The surface that the binder covered lay on a bacterial RNA-binding S4 domain-containing protein. It took in the end of a strand, a largely polar loop, the helix that follows it, and a separate loop rich in arginine and lysine.

Target sequence: MTELKEIFINTETINLDQFLKWSGIFSTGGEAKIAITEGNVKVNGEIETKRSRKLKVSDMVEVNGNRLLVNRR

The binder began as a helical minibinder of 83 residues, for which the model could find no reliable position on the target.

Starting sequence: SEEEREEAEMARFLANSAADYAVEPEDAEHLLDSFEGMSPRQRIIYFEIVRDHLRRHGLDRMPEFGRALREMEAIVRAIEAAQ

This is the structural model for those sequences.
């Protein structure tokens, strides 16, 4: 079952690897890097392997059965 | 204010996260990418933390990180001059 979570940032953009750490989905930053480089993360429905993929408001990240919606306050 | 504290908290989190992974030349581009997405205040905080970390570990002497630091510094100086 996929869970939808809204993750609030207060920057204009955020790199994918930092977003995953910020969201708390992974316990360590190394886990986020590995998940991305091994093809286990999707952005807007497509597998993304670049840690530096810039995310902005309304982007959707899928990982480990979670759907993380990027939002801003 | 609370908003200022929240902005600073996120900037410090992002800076510490980036610094922990800054070990290879391509990591310098990731530092700049993160910096580009920040507010002026966040950029100042982020730059100071990343610069201190890179200097402590000698990474500032690598060409890619040195260039990234100079680029960030130039932007921070412009922010400070503009008030």
């Amino acid at each position: 079952m996929t869970e939808l979570k809204e993750i609030f940032i207060n920057t204009e953009t955020i790199n994918l690897d930092q977003f995953l750490k910020w969201s708390g989905i992974f316990s360590t930053g190394g886990e986020a890097k590995i998940a991305i480089t091994e093809g286990n993360v999707k952005v807007n429905g497509e597998i993304e392997t670049k840690r530096s993929r810039k995310l902005k408001v309304s982007d959707m990240v899928e990982v480990n059965g979670n759907r993380l919606l990027v939002n801003r306050r | 204010s609370e908003e200022e504290r929240e902005e600073a908290e996120m900037a410090r989190f992002l800076a510490n996260s980036a610094a922990d992974y800054a070990v290879e030349p391509e990591d310098a581009e990731h530092l700049l990418d993160s910096f580009e997405g920040m507010s002026p205040r966040q950029r100042i905080i982020y730059f100071e933390i990343v610069r201190d970390h890179l200097r402590r570990h000698g990474l500032d002497r690598m060409p890619e990180f040195g260039r990234a630091l100079r680029e960030m510094e130039a932007i921070v100086r412009a922010i400070e001059a503009a008030q």

Every structure and every change in binding described here is a computational prediction, not an experimental observation. In each round, mutations were made in the best binder so far, the working design, and the result was compared with it.

## Round 1: Gln42Leu

Gln42Leu, in the binder's third helix, was expected to reduce affinity. It replaced an amide that can form hydrogen bonds with a hydrocarbon of similar size. Neither version had a trustworthy placement on the target, so no contact could explain the decline. The starting sequence remained the working design.

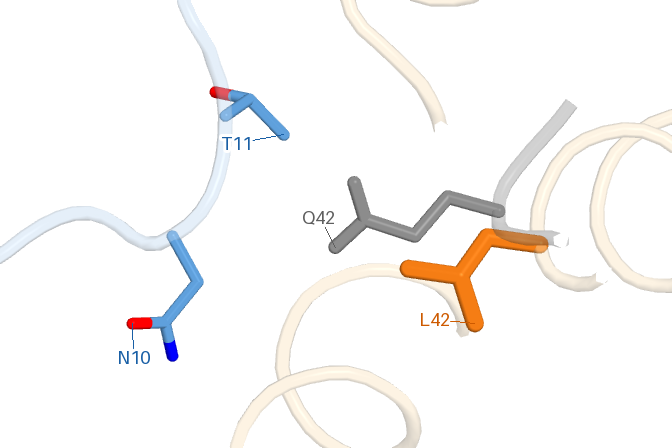
Gln42Leu is shown near target Asn10 and Thr11, with the old side chain in gray, the new one in orange and target residues in blue. In every panel, a dashed line is a polar contact in that particular model; some don't hold up in repeat predictions, and the text doesn't count them.

## Round 2: Tyr21Phe and Asp33Tyr

Tyr21Phe in the first helix and Asp33Tyr in the second left the predicted affinity about where it was. One removed a hydroxyl from an aromatic ring, and the other put a ring in place of a small acid. The binder's position stayed uncertain, and neither mutation was kept.

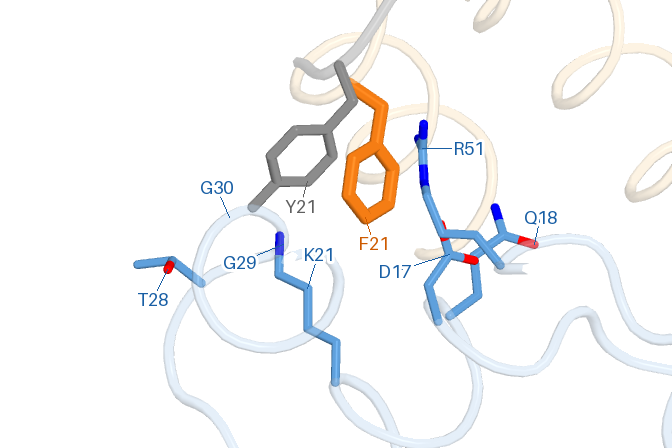
Tyr21Phe is shown with target residues including Asp17, Gln18, Lys21 and Arg51.

## Round 3: Asp33Glu

With Asp33Glu, in the second helix, the binder was about as likely to bind as before, by the model. Glutamate keeps the negative charge and extends it by a carbon. That extra reach produced no dependable complex, and Asp33 stayed.

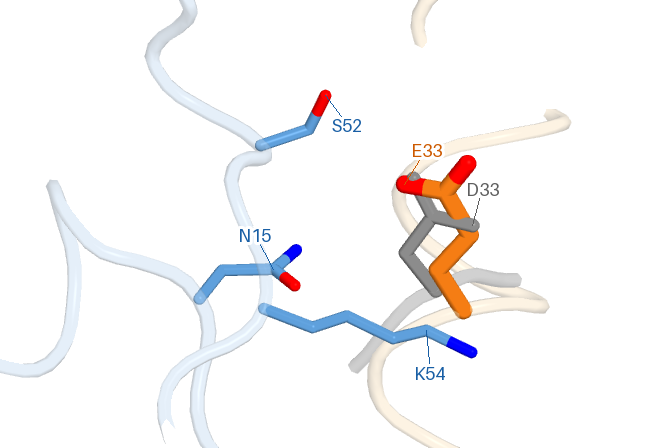
Asp33Glu is shown beside target Asn15, Ser52 and Lys54.

## Round 4: Asp33Glu and Gln42Asp

Pairing Asp33Glu with Gln42Asp, in the third helix, made binding less likely, by the model. There was still no reliable interface to inspect, but Asp33Glu alone had been neutral, which pointed to Gln42Asp as the cause. Both a hydrophobic and an acidic replacement for Gln42 had now fared worse, suggesting that its neutral amide was useful. The pair was dropped.

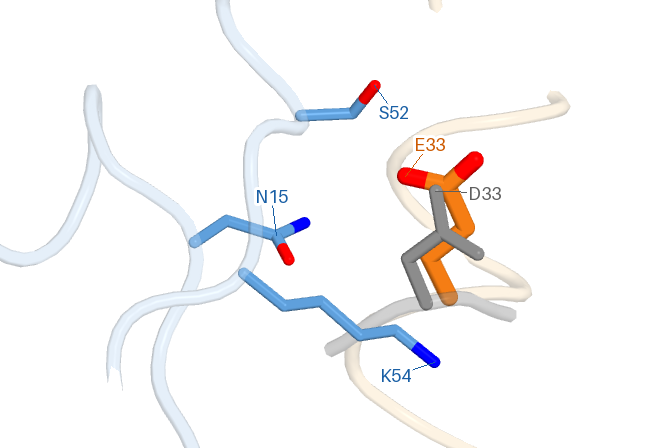
Asp33Glu, from this pair, is shown with target Asn15, Ser52 and Lys54.

## Round 5: Ser34Trp

Ser34Trp, in the second helix, lowered the expected affinity. Tryptophan is far bulkier than serine and needs a roomy, mostly nonpolar site. With the complex unresolved both before and after, crowding could only be a guess. Serine was retained.

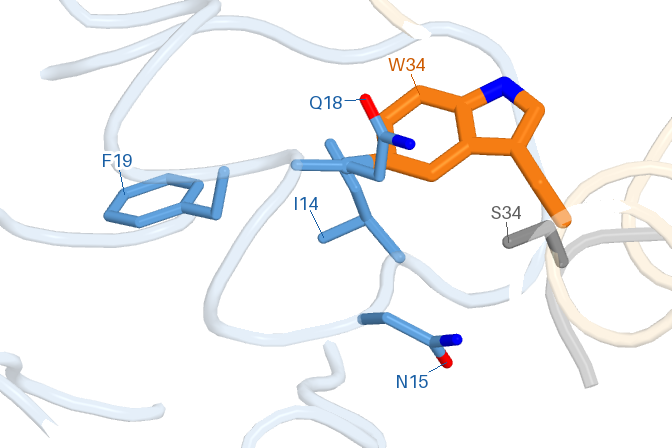
Ser34Trp is shown among target Ile14, Asn15, Gln18 and Phe19.

## Round 6: Tyr21Ile and Glu36Lys

The combination of Tyr21Ile in the first helix and Glu36Lys in the second made no real difference to predicted binding. A branched hydrocarbon replaced the ring at one site, and the charge was reversed at the other, yet the model still could not place the binder with any assurance. The working design was unchanged.

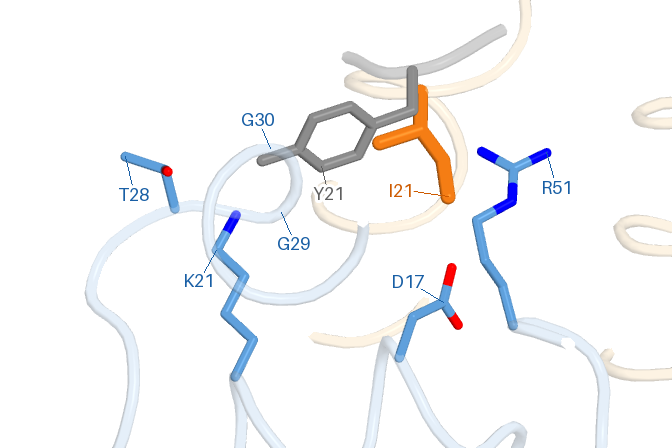
Tyr21Ile is shown with target residues including Asp17, Lys21, Gly29 and Arg51.

## Round 7: Ser34Leu

Ser34Leu, in the second helix, was expected to reduce affinity. Again there were no reliable contacts to consult. Leucine is smaller than tryptophan but also hydrophobic, so the two results together hinted that nonpolar bulk did not suit this position. The mutation was set aside.

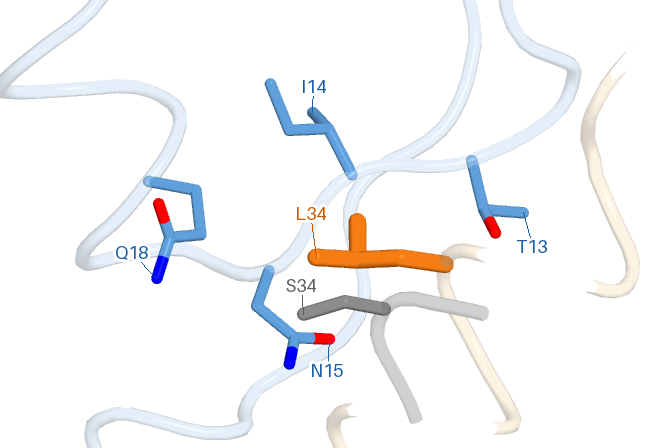
Ser34Leu is shown next to target Thr13, Ile14, Asn15 and Gln18.

## Round 8: Tyr21Asp and Glu24Asp

Tyr21Asp in the first helix, together with Glu24Asp in the following loop, made the binder far more likely to bind, by the model. A well-defined complex appeared for the first time. Binder Asp21 formed a salt bridge with target Lys21, although it also lay close to the like charge of target Asp17. Binder Asp24 made no lasting contact with the target.

Tyrosine, phenylalanine and isoleucine could not have offered that lysine an opposite charge, which made Asp21 the more plausible source of the gain. However, neither mutation was tested alone, and Asp24 might have helped by shaping the loop. Both entered the working design.

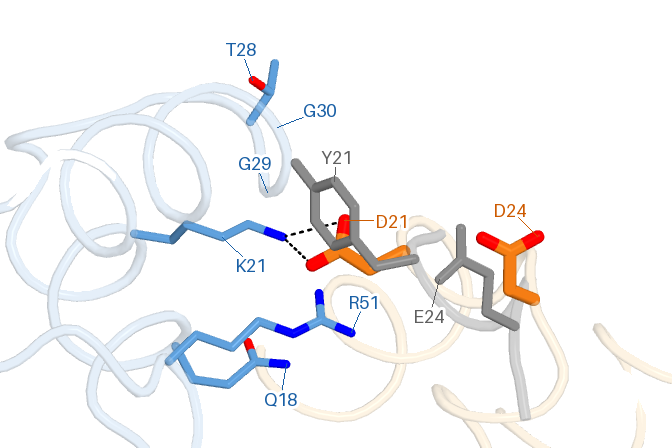
Tyr21Asp and Glu24Asp are shown with target residues including Gln18, Lys21, Gly29 and Arg51.

## Round 9: Asp21Tyr and Glu36Asp

Asp21Tyr in the first helix and Glu36Asp in the second brought a large drop in expected affinity. In the working design, binder Asp21 had paired with target Lys21, and binder Glu36 with target Lys54. With one acid removed and the other shortened, the complex became uncertain again. Asp24 was still present and did not preserve it, which fitted a role for Asp21, though Glu36Asp could have shared the blame. Neither mutation was adopted.

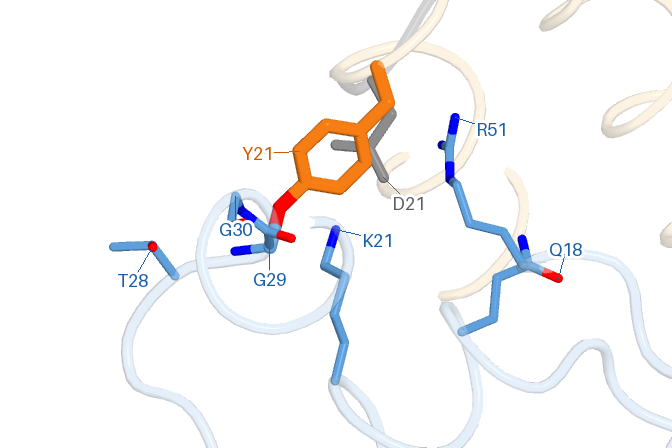
Asp21Tyr is shown near target residues including Gln18, Lys21 and Arg51.

## Round 10: Ser34Gln

Ser34Gln, in the second helix, was expected to enhance affinity greatly. Serine had only grazed target Asn15 and Gln18. The longer glutamine hydrogen-bonded to the backbone of target Thr13 and Asn15 and rested against Ile14. Other binder residues engaged as well: His30 gained a hydrogen bond involving backbone with target Asn15, Gly37 bonded backbone to backbone with target Thr13, and Met38 settled against target Thr11.

As the only mutation, it could take the credit. An exposed loop backbone offers polar groups that an amide can satisfy, so glutamine probably supplied both the reach and the right chemistry. Leucine and tryptophan had offered size without that amide, although they were tried on the starting sequence. Gln34 joined the working design.

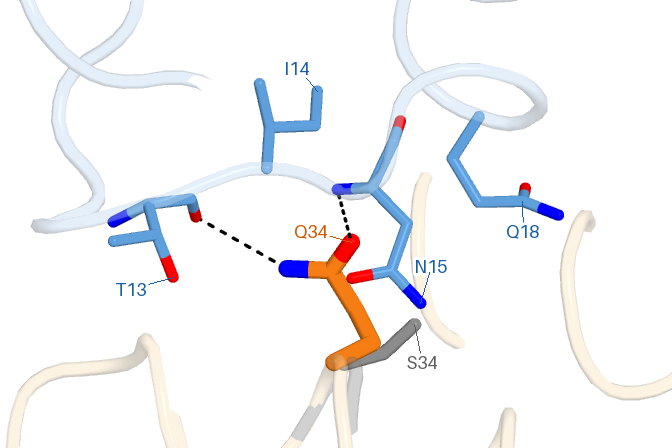
Ser34Gln is shown alongside target Thr13, Ile14, Asn15 and Gln18.

## Round 11: Phe13Leu and Gly37Ala

With Phe13Leu in the first helix and Gly37Ala in the second, binding became far less likely, by the model. Binder Phe13 had lain against target Lys21 and Trp22, while Gly37 had hydrogen-bonded, backbone to backbone, with target Glu12 and Thr13. The variant could no longer be placed reliably. Leucine lacks a flat aromatic face, and even alanine's methyl group can obstruct a close backbone approach, so either might have been responsible. Both were discarded.

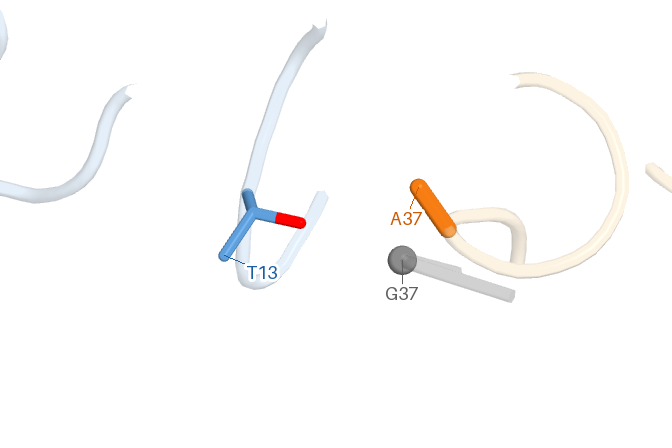
Gly37Ala is shown beside target Thr13.

## Round 12: Glu7Ser and Ser17Asn

Glu7Ser and Ser17Asn, both in the first helix, sharply reduced the predicted affinity. Binder Glu7 had leaned on target Asn10, which the shorter serine hardly reached. Binder Ser17 had hydrogen-bonded to target Gln18 and Lys21, whereas asparagine merely rested against Lys21. Binder Asp21 also lost its hydrogen bond to target Gln18.

A new salt bridge from binder Glu6 to target Arg73, and contact between binder Leu14 and target Gln18, did not compensate. The small hydroxyl may have fitted this polar network better than a larger amide, though its effect was not isolated. The working design stood.

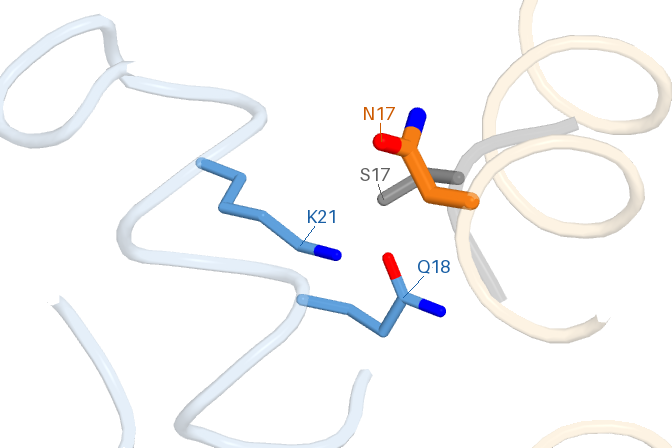
Ser17Asn is shown with target Gln18 and Lys21.

## Round 13: Glu6Gln and Met38Lys

Glu6Gln in the first helix and Met38Lys in the loop after the second were expected to reduce affinity severely. Binder Glu6 had shared a hydrogen bond involving backbone with target Asn10, and Met38 had nestled against target Thr11. Afterward, no dependable complex remained. Putting a charge where methionine had made close contact may have been costly, but so may neutralizing the glutamate. Neither mutation was carried forward.

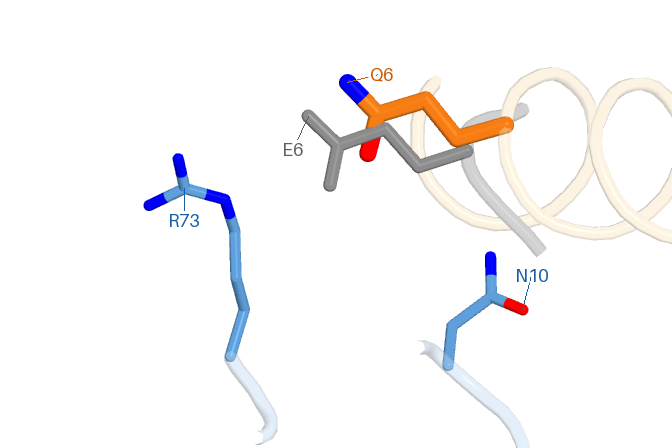
Glu6Gln is shown near target Asn10 and Arg73.

## Round 14: His30Tyr and Asp33Glu

His30Tyr and Asp33Glu, both in the second helix, left the binder much less likely to bind, by the model. Histidine had hydrogen-bonded with target Asn15 and Arg51 while lying against Arg51 and Ser52. Tyrosine kept that packing and extended it to target Asn15 and Asp17, but its hydrogen bonds went to Asp17 and Gln18 instead. Binder Glu33 preserved the backbone-mediated bond with target Lys54, and binder Leu14 gained contact with target Gln18.

Meanwhile, binder Gln34 lost its hold on target Thr13 and Ile14, and binder Ser17 lost its backbone-mediated bond with target Lys21. Since Asp33Glu had been neutral earlier, albeit on a different background, the larger ring was the likelier culprit. It seemed to make new contacts at its neighbors' expense. The pair was rejected.

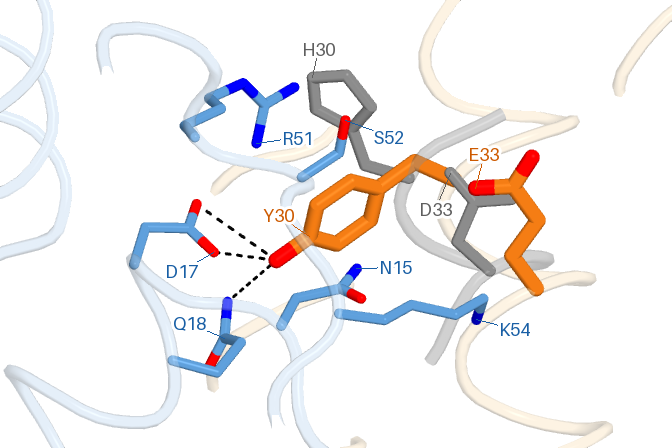
His30Tyr and Asp33Glu are shown with target Asn15, Asp17, Gln18, Arg51, Ser52 and Lys54.

## Round 15: Ser17Ala and Glu36Phe

Expected affinity fell with Ser17Ala in the first helix and Glu36Phe in the second. Alanine kept the backbone-mediated bond with target Lys21 but, lacking a hydroxyl, lost the side-chain bonds to target Gln18 and Lys21. Binder Glu36 by now only brushed target Lys54, and phenylalanine found no stable partner. The missing hydroxyl was the more evident explanation, in line with round 12, though not a proven one. Both original residues stayed.

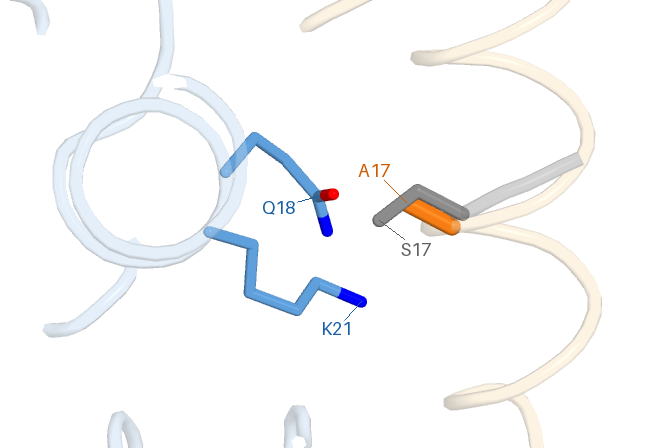
Ser17Ala is shown next to target Gln18 and Lys21.

## Round 16: Ala18Gly and Met38Gly

Ala18Gly in the first helix and Met38Gly in the loop after the second made binding much less likely, by the model. Binder Ala18 had only skimmed target Gln18, while Met38 had sat against target Thr11. The variant had no reliable position on the target. Glycine removes side-chain packing and tends to loosen helices, so lost contact and added flexibility could both have contributed. The mutations were not retained.

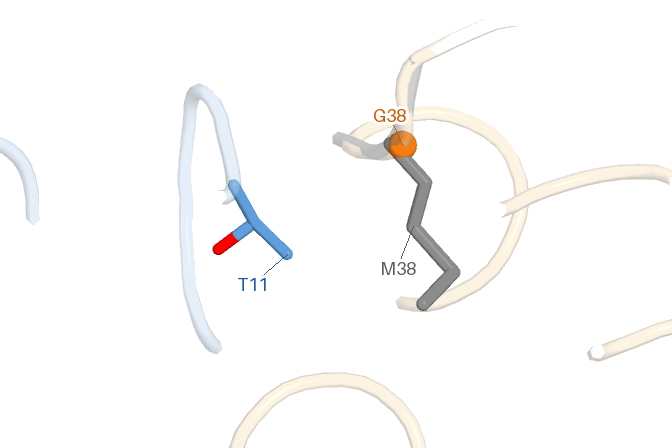
Met38Gly is shown near target Thr11, with the variant overlaid on the working design's pose.

## Round 17: Phe13His and Glu36Pro

For Phe13His in the first helix and Glu36Pro in the second, the model predicted a steep loss of affinity. Histidine still touched target Trp22 but gave up phenylalanine's contact with target Lys21. Proline lost the glancing contact with target Lys54.

Binder Asp21 gained a hydrogen bond to the backbone of target Gly29, but binder His30 lost its bonds with target Asn15 and Arg51, and Gly37 lost its bond with target Thr13. Proline may have distorted the second helix, while the smaller, more polar ring covered less of the target. The working design was left as it was.

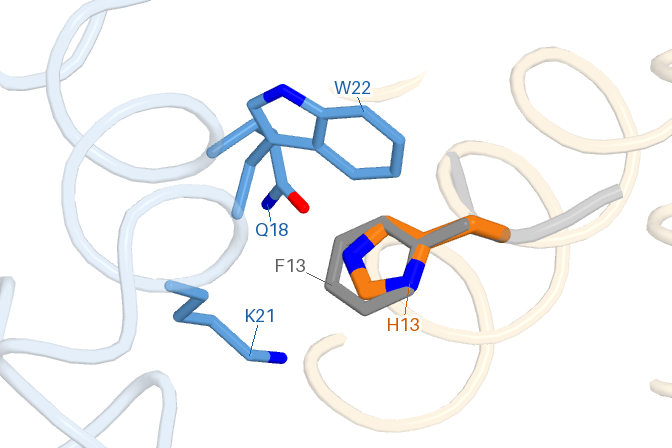
Phe13His is shown with target Gln18, Lys21 and Trp22.

## Round 18: Glu6Asp and Ala18Pro

Glu6Asp and Ala18Pro, both in the first helix, were expected to reduce affinity substantially. Binder Asp6 kept the backbone-mediated bond with target Asn10, while Pro18 lost alanine's light touch on target Gln18. Although binder Leu14 gained contact with that glutamine, binder Met10 left target Thr11, and Asp21 lost both its hydrogen bond to target Gln18 and its salt bridge with target Lys21. Losses spread along the helix suggested distortion by proline, which cannot donate a helical backbone hydrogen bond. Neither mutation was kept.

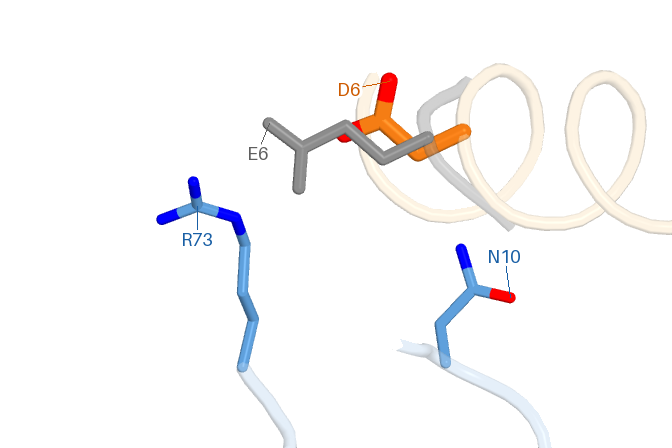
Glu6Asp is shown beside target Asn10 and Arg73.

## The final design

The best design overall came from round 10 and carried Tyr21Asp, Glu24Asp and Ser34Gln. By the model, it was far more likely to bind than the starting sequence, and its interface was well defined.

Final sequence: SEEEREEAEMARFLANSAADDAVDPEDAEHLLDQFEGMSPRQRIIYFEIVRDHLRRHGLDRMPEFGRALREMEAIVRAIEAAQ

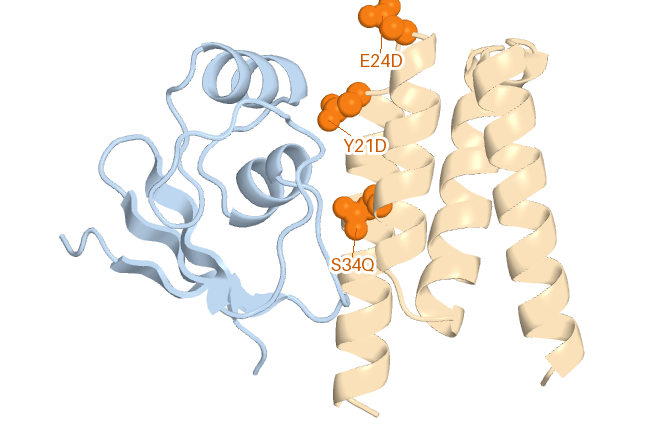
The whole final complex is shown with the target in pale blue, the binder in pale orange and the side chains that differ from the start as orange spheres.

## What the predictions favored

Along the target loop from Thr11 to Asn15, the predictions favored partners for the exposed backbone. The clearest case was glutamine at binder position 34, supported by a compact histidine at 30, glycine at 37 and methionine at 38. Binder Gln42 added a hydrogen bond to target Asn10, which may explain the earlier preference for its amide.

Against the target helix, they favored an acid at binder position 21 for target Lys21, a small hydroxyl at 17 for target Gln18 and Lys21, and phenylalanine at 13 over target Lys21 and Trp22. Binder Met10 and Leu14 supplied further nonpolar contact, and binder Glu26 and Asp27 formed salt bridges with target Arg51, though these residues were never varied.

The predictions disfavored hydrophobic bulk at binder position 34 and leucine or aspartate at 42. With less certainty, because the mutations came in pairs, they argued against a larger ring at 30, replacing Phe13, Ser17, Asp21, Gly37 or Met38, and introducing proline or glycine into the contacting helices.